# Side-chain mutations in a nanobody designed against the bS18 acetyltransferase

The site on this gammaproteobacterial [ribosomal protein bS18]-alanine N-acetyltransferase mixed charged and aliphatic helical residues with aromatic loops and exposed backbone. A binder therefore had to cover nonpolar surface without stranding polar groups. Nothing was measured in the laboratory: structures and outcomes alike were computed.

Target sequence: MKGSELCFRRMTLADIKWVMKVEREVYQFPWTDKIFNDCIRVGYHCWLALHQQHIVGHAVISVTAGESHMLNLSIAREHQRKGYGRQFIEFLIDEARERNAQTMLLEVRPSNAAAINCYNSAGFNEIGCRKDYYPAPEGREDALLFARQISQPADLHNS

Starting nanobody: EVQLVESGGGLVQPGGSLRLSCTASGMISFNNILGWYRQAPGNQRELAATIAYGGSTDYADSVKGRFTISRDKNTVYLQMNSLKPEDTAVYYCHLRRLRSNSGPLEYWGQGTQVTVSS

Predicted complex (target, then binder):
């Protein structure tokens, strides 16, 4: 059955404890539980990905003024390299498109080759760079800015 | 560099009103959460209200119904009505800029004193 491998549901405040386990496992400089709480309370779109009733990942996107930003996308270590990241990205793009976003943007560390490869395969392209943006163990790391057009072809600015 | 400039604090009698404002210099962004925190003497800094770019808000229980947060682009306002002595605190403007998959950038104003006294 198409799409049967992952299911998706809204993240709630009750989920944050589980989300933080993954967040701390995957990132050296993770978001905190307070940040996820704030995102849920102020109405960002916060999602869980599930496989066979088990949480495999979480994400947060914003949609405002025709733009969407992928602010957090995390797949639990034991569930990585199974195509779940790509499936989740496609779901998030559909969610943003349904909310009239024309583009989706994100930031990524140049050192994260796996994420960059995944974003490229999902149709994102590098559009810029922010110098010394991310914390790193030995100073700071730049951020690459990636974007993808996500509107329907008929919805493009007739160009 | 983002800088936050607050204004509107002062001395007011119980039951009175004040309107705080805060302007973020050089920043217009929708990847941020703006808010007001307050710190009374001897206490930890605590949230009073937050607002996302899209206008959705959240309030501490202690101020619901009395305080209203709003924003106009890079300026955030806190309308404080029915003020009580326990609202006395330094009020700090706060901007949280969300970064993809890394802890956010946090910016704080210098604070503005609100004193509610007979």
């Amino acid at each position: 059955m198409k799409g049967s491998e992952l299911c998706f549901r809204r993240m709630t405040l009750a989920d944050i404890k589980w989300v933080m386990k993954v967040e701390r496992e995957v990132y050296q400089f993770p978001w905190t539980d307070k940040i996820f709480n704030d995102c849920i309370r102020v109405g960002y779109h916060c999602w869980l990905a599930l496989h066979q009733q088990h949480i495999v990942g979480h994400a947060v996107i914003s949609v405002t003024a025709g733009e969407s930003h992928m602010l957090n996308l995390s797949i639990a270590r034991e569930h990585q390299r199974k195509g779940y990241g790509r499936q989740f990205i496609e779901f998030l793009i559909d969610e943003a498109r349904e909310r009239n976003a024309q583009t989706m943007l994100l930031e990524v560390r140049p050192s994260n080759a796996a994420a960059i490869n995944c974003y490229n395969s999902a149709g994102f392209n590098e559009i810029g760079c922010r110098k010394d943006y991310y914390p790193a163990p030995e100073g700071r790391e730049d951020a690459l800015l990636f974007a993808r057009q996500i509107s329907q072809p008929a919805d493009l600015h007739n160009s | 560099e983002v800088q936050l400039v607050e204004s509107g604090g002062g001395l007011v009698q119980p039951g009175g009103s004040l309107r705080l404002s805060c302007t973020a210099s050089g920043m217009i962004s929708f990847n941020n959460i703006l808010g007001w925190y307050r710190q009374a003497p001897g206490n930890q800094r605590e949230l009073a209200a937050t607002i996302a770019y899209g206008g959705s808000t959240d309030y501490a229980d202690s101020v619901k119904g009395r305080f209203t947060i709003s924003r106009d682009k890079n300026t955030v306002y806190l309308q404080m009505n029915s003020l009580k002595p326990e609202d006395t605190a330094v009020y700090y403007c706060h901007l949280r800029r969300l970064r993809s998959n890394s802890g956010p950038l946090e910016y704080w104003g210098q604070g503005t004193q609100v004193t509610v006294s007979s």

Numbering is sequential along each chain and follows no antibody scheme. Each variant was built on the current lead and compared with it.

## D58E, R99W and G103K

In CDR2, D58 formed a salt bridge with target R41. In CDR3, R99 hydrogen-bonded to target W31 and Y133, and G103 paired with the backbone of target F29. With all three mutations, the complex was predicted to form far less readily. No reliable binding geometry emerged, so the cause could not be traced, and the starting design remained the lead.

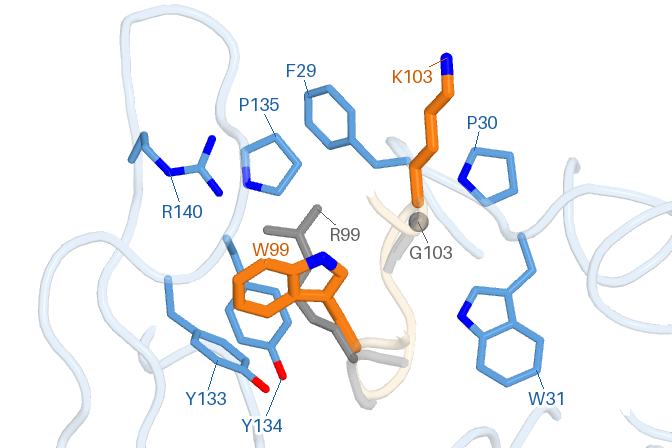
R99W and G103K near target F29, W31 and Y133, with old side chains gray, new ones orange and target residues blue. Here and below, any dashes link polar atoms that lie close in one sampled model; only those that persist from model to model count as bonds in the text.

## F30W and D58M

F30, in CDR1, lay against target T64 and E67 and bonded through its backbone to target Y44, while D58 paired with target R41. Predicted binding was weaker than the lead's. W30 lay instead against target H69, L71 and E107, and neutral M58 touched R41 without a salt bridge. Either change could have been responsible, and neither was kept.

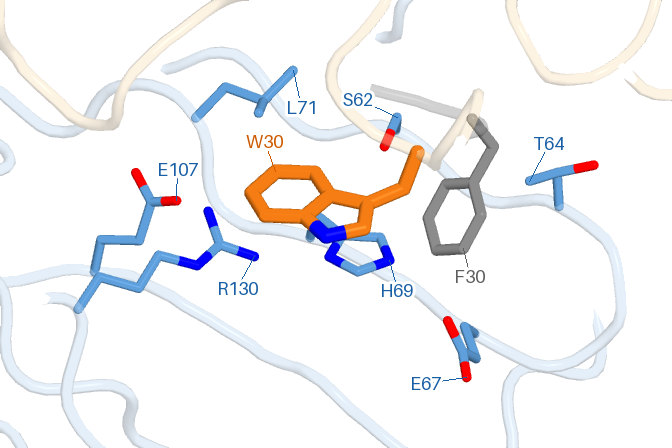
F30W near target T64, E67, H69, L71 and E107.

## I33M, R96F and L98I

I33 (CDR1) contacted target D38, V42 and Y44. In CDR3, R96 formed a salt bridge with target D38, and L98 met target W31, Y44 and L71. Once these mutations were introduced, the modelled interaction weakened, and they were discarded. M33 traded target Y44 for C39, and I98 traded target L71 for I35. F96 lay against D38 without balancing its charge, a plausible contributor to the loss.

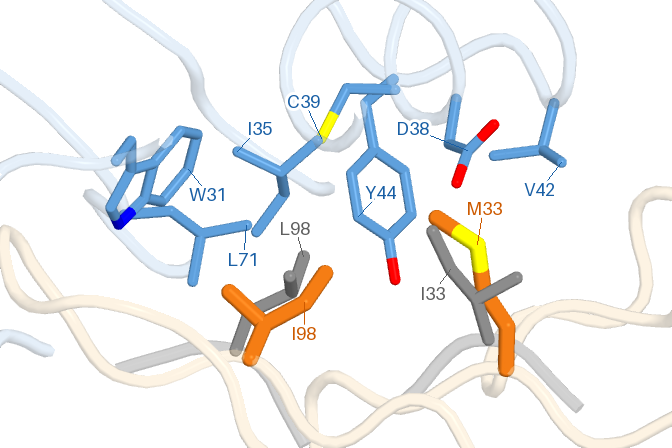
L98I and I33M among target W31, I35, C39, V42 and Y44.

## S56G

S56, in CDR2, only grazed target V42. Predicted binding was enhanced by its replacement, and this variant became the lead. G56 was equally peripheral, so the contacts did not explain the gain. Glycine may have suited the loop's backbone conformation.

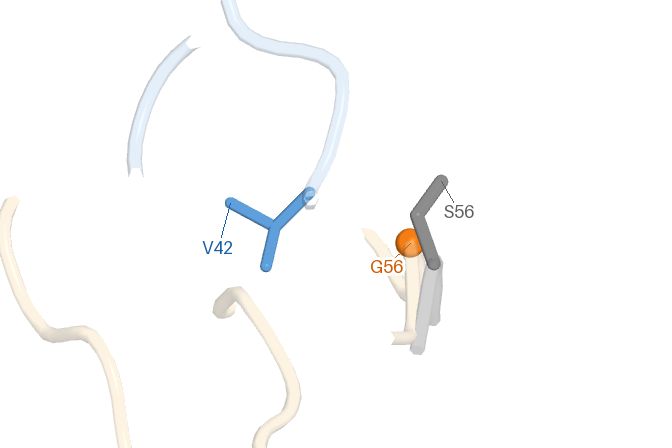
S56G beside target V42.

## G56L and R99A

G56 skirted target V42, whereas R99 lay along target Y133 and bonded to its backbone. Predicted affinity was compromised, and the lead was retained. L56 reached target V42 and G43, but A99 lost the bond to Y133. The binder also shifted, breaking its bonds from F30 to target Y44 and from S100 to target M70. Added bulk or the missing arginine could have displaced it.

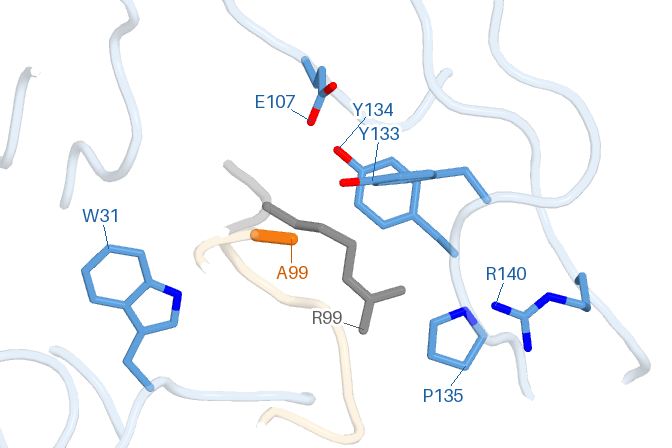
R99A near target W31, Y133 and R140.

## A52I and S100Q

A52 (CDR2) rested on target V42 and Y44, and S100 (CDR3) bonded to target M70, E107 and Y134. With both mutations, the complex was expected to form more readily, and both were carried forward. I52 offered more nonpolar surface to the same partners. Q100 exchanged the bond to M70 for packing and reached the helical target residue Y119 with a new hydrogen bond. The binder's Y59 backbone also engaged target R41. Fuller packing and longer polar reach may both have helped.

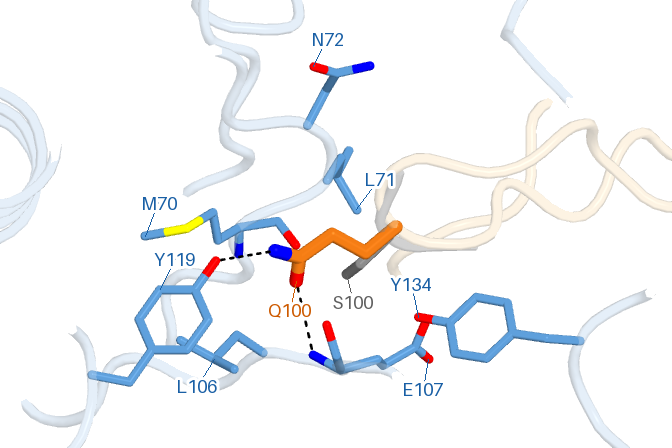
S100Q among target M70, L71, E107, Y119 and Y134.

## G56H and L98F

G56 lay at the edge of target V42, and L98 contacted target W31 and Y44. Against the current lead, computed binding was weaker, so the pair was dropped. H56 settled onto V42, and F98 added target I35, C39 and L71. However, the binder's F30 and Y59 lost their backbone bonds to target Y44 and R41, which may have outweighed the extra packing.

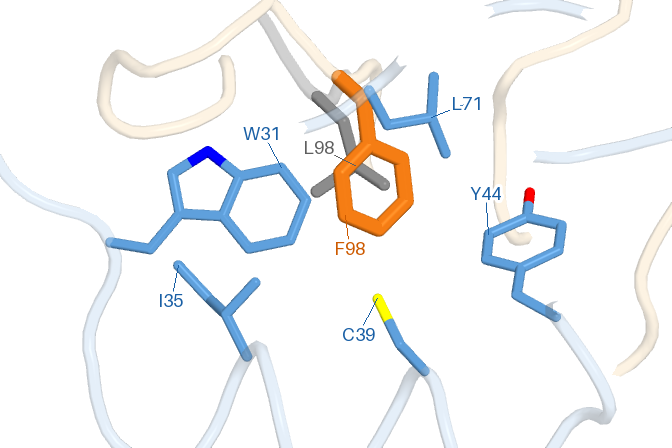
L98F among target W31, I35, C39, Y44 and L71.

## G54S

G54, in CDR2, made only glancing contact with target T64. After the mutation, the predicted interaction persisted essentially unaltered, and glycine was retained. S54 brushed target V63 and T64, probably too lightly to matter.

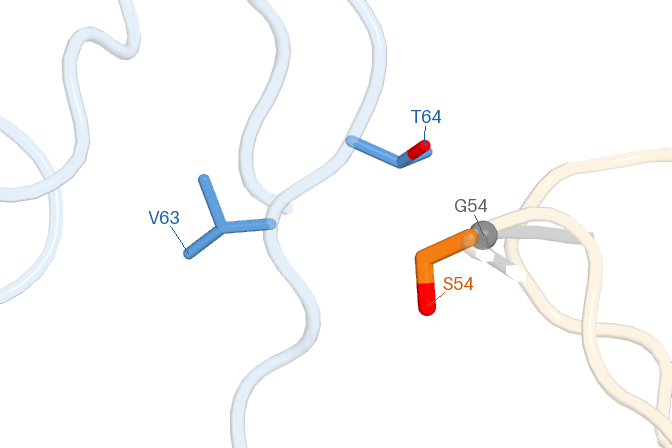
G54S near target V63 and T64.

## I33V, G54I and D58Y

I33 touched target Y44, G54 grazed target T64, and D58 contacted target V42 while pairing with R41. Modelled binding was greatly diminished by these mutations, and none was adopted. V33 kept its partner and I54 packed against T64, but Y58 could not form the salt bridge, and the binder's Y59 lost its bond to R41. The loosened hold on that arginine was a likely factor.

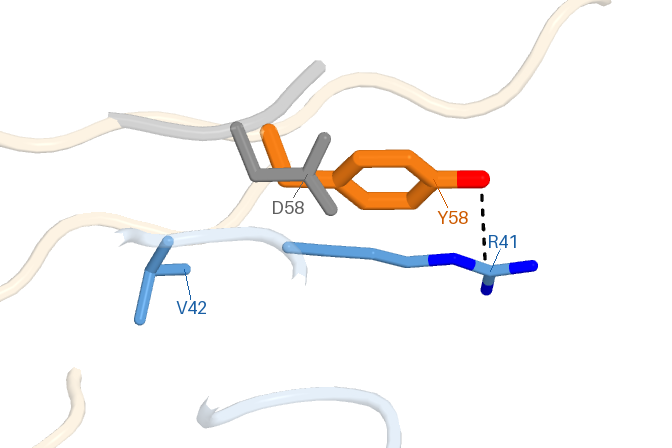
D58Y beside target R41 and V42.

## L105I

L105, in CDR3, had no persistent contact with the target. Predicted affinity was essentially unaltered, and the lead stood. I105 likewise stayed clear of the interface, which presumably made the exchange immaterial.

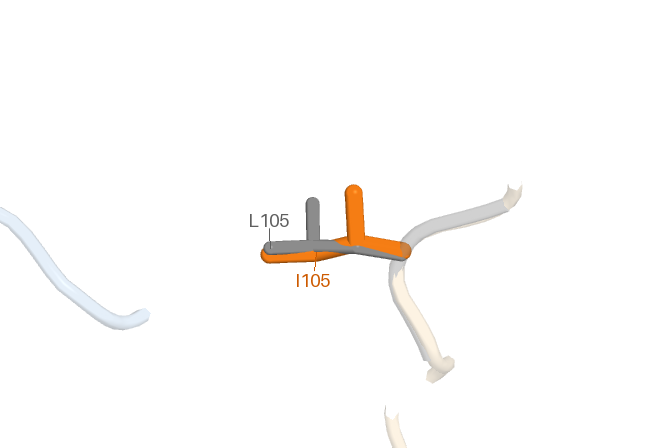
L105I, with no target residue close enough to be drawn.

## F30L, G56M and D58F

F30 contacted target H69 and bonded to Y44, G56 bordered target V42, and D58 paired with target R41. The mutated binder was predicted to form its complex far less readily and was set aside. L30 touched target E67 and H69 but lost the Y44 bond, while M56 reached target G43. F58 gave up the salt bridge, and the binder's Y59 bond again disappeared. This pointed once more to position 58, without isolating it.

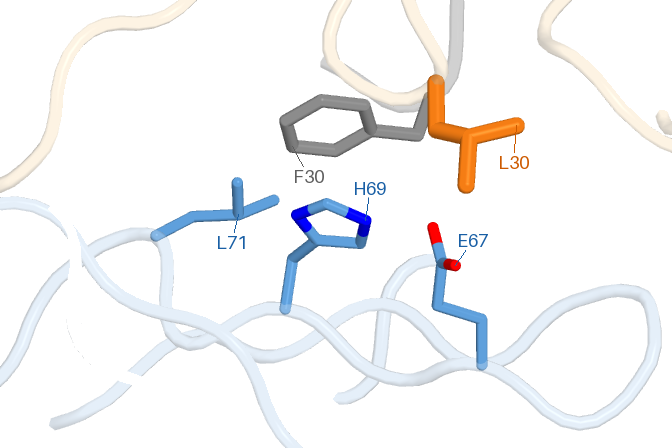
F30L near target E67, H69 and L71.

## S29Y, Y53R and G103N

S29 (CDR1) had no stable partner, Y53 (CDR2) lay against target T64, and G103 paired with the backbone of target F29. Predicted binding was stronger than the lead's, and all three mutations were carried forward. Y29 packed against target R130 and Y133, N103 kept the backbone bond while adding contact with target F29, and R53 largely withdrew from T64. The added packing plausibly outweighed that withdrawal and the loss of the binder's F30 bond to target Y44, although no single mutation could be credited.

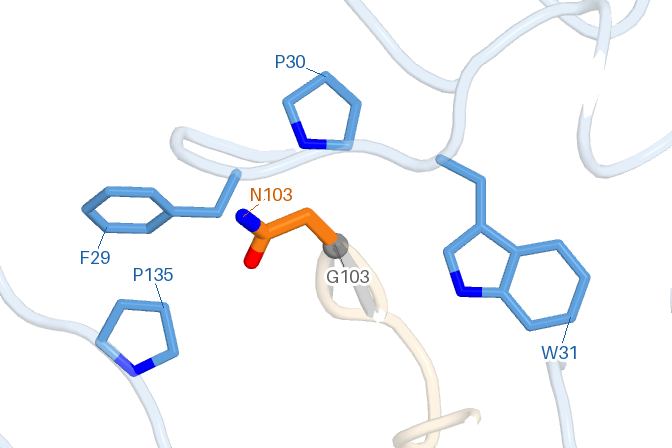
G103N near target F29, P30, W31 and P135.

## F30Y

F30 now lay against target T64 and H69. With the hydroxyl added, the modelled interaction remained much the same, and phenylalanine was kept. Y30 retained only H69 and made no hydrogen bond, suggesting that the hydroxyl offered little here.

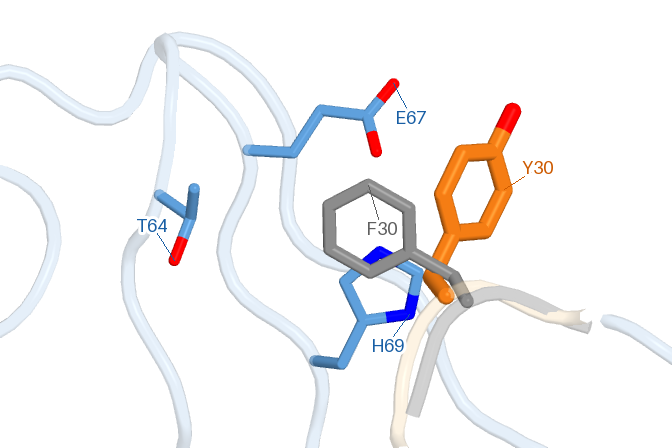
F30Y near target T64, E67 and H69.

## L98F

In the current lead, L98 contacted target Y44. Predicted binding was essentially unaffected by the mutation, which was not adopted. F98 added target W31, I35, C39 and L71 and a backbone bond to Y133, while the binder's R99 lost its bond to W31. More contact thus brought no evident benefit. The result also cast suspicion on G56H in the earlier pairing, although the lead had since changed.

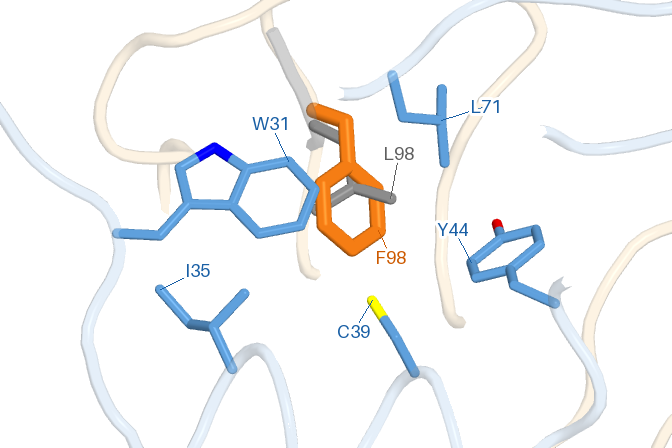
L98F among target W31, I35, C39, Y44 and L71.

## I52Y, T57R and S102N

In CDR2, I52 covered target V42 and Y44, and T57 paired with the V42 backbone. S102 (CDR3) engaged target W31 and Y134. Predicted affinity was severely compromised, and the lead was retained. Y52 kept its partners and N102 added a hydrogen bond to target R109. However, R57 lost the backbone pairing, and the binder's Y59 released target R41. A bulkier ring and a positive charge near R41 may have unseated CDR2.

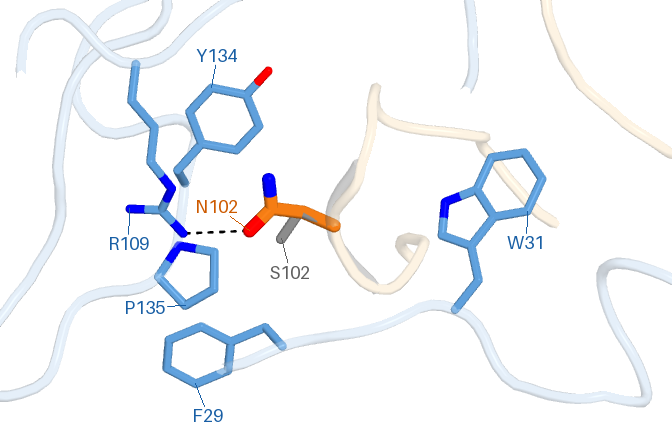
S102N near target W31, R109 and Y134.

## The final design

The best design carried S29Y, A52I, Y53R, S56G, S100Q and G103N. It was predicted to bind far better than the starting nanobody, with a confidently modelled interface.

Final sequence: EVQLVESGGGLVQPGGSLRLSCTASGMIYFNNILGWYRQAPGNQRELAATIIRGGGTDYADSVKGRFTISRDKNTVYLQMNSLKPEDTAVYYCHLRRLRQNSNPLEYWGQGTQVTVSS

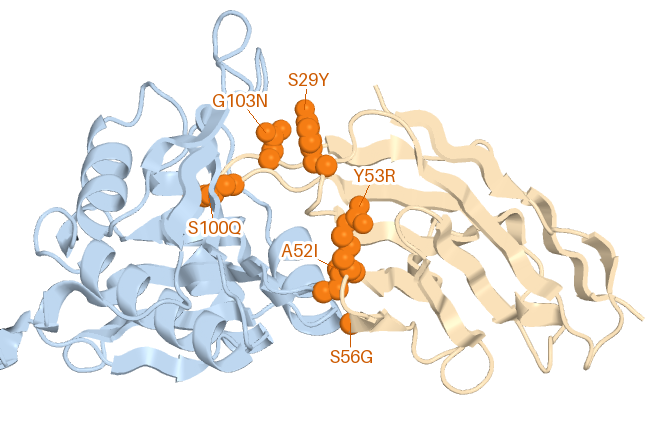
The final complex, with the target pale blue, the binder pale orange and side chains that differ from the start as orange spheres.

## What the predictions favored

Along the target helix, the predictions favored complementary charges: binder D58 against target R41, and binder R96 against target D38. Nearby, they favored aliphatic I52 over target V42 and Y44, glycine at binder position 56, and intact backbone bonds from binder T57 and Y59.

In CDR3, the preferred side chains were largely polar. R99 lay along target Y133, Q100 reached target Y119, and N103 met target F29. N101, never varied, bonded to target Y27, N72 and S74. In CDR1, the preferred design placed aromatic Y29 against target R130 and Y133, and either phenylalanine or tyrosine served at position 30.

The changes to avoid were replacing binder D58 or R99 and adding bulk at position 56. Every such variant fared worse, although each also carried other mutations. Enlarging L98 or making conservative changes at peripheral positions 54 and 105 brought no predicted gain.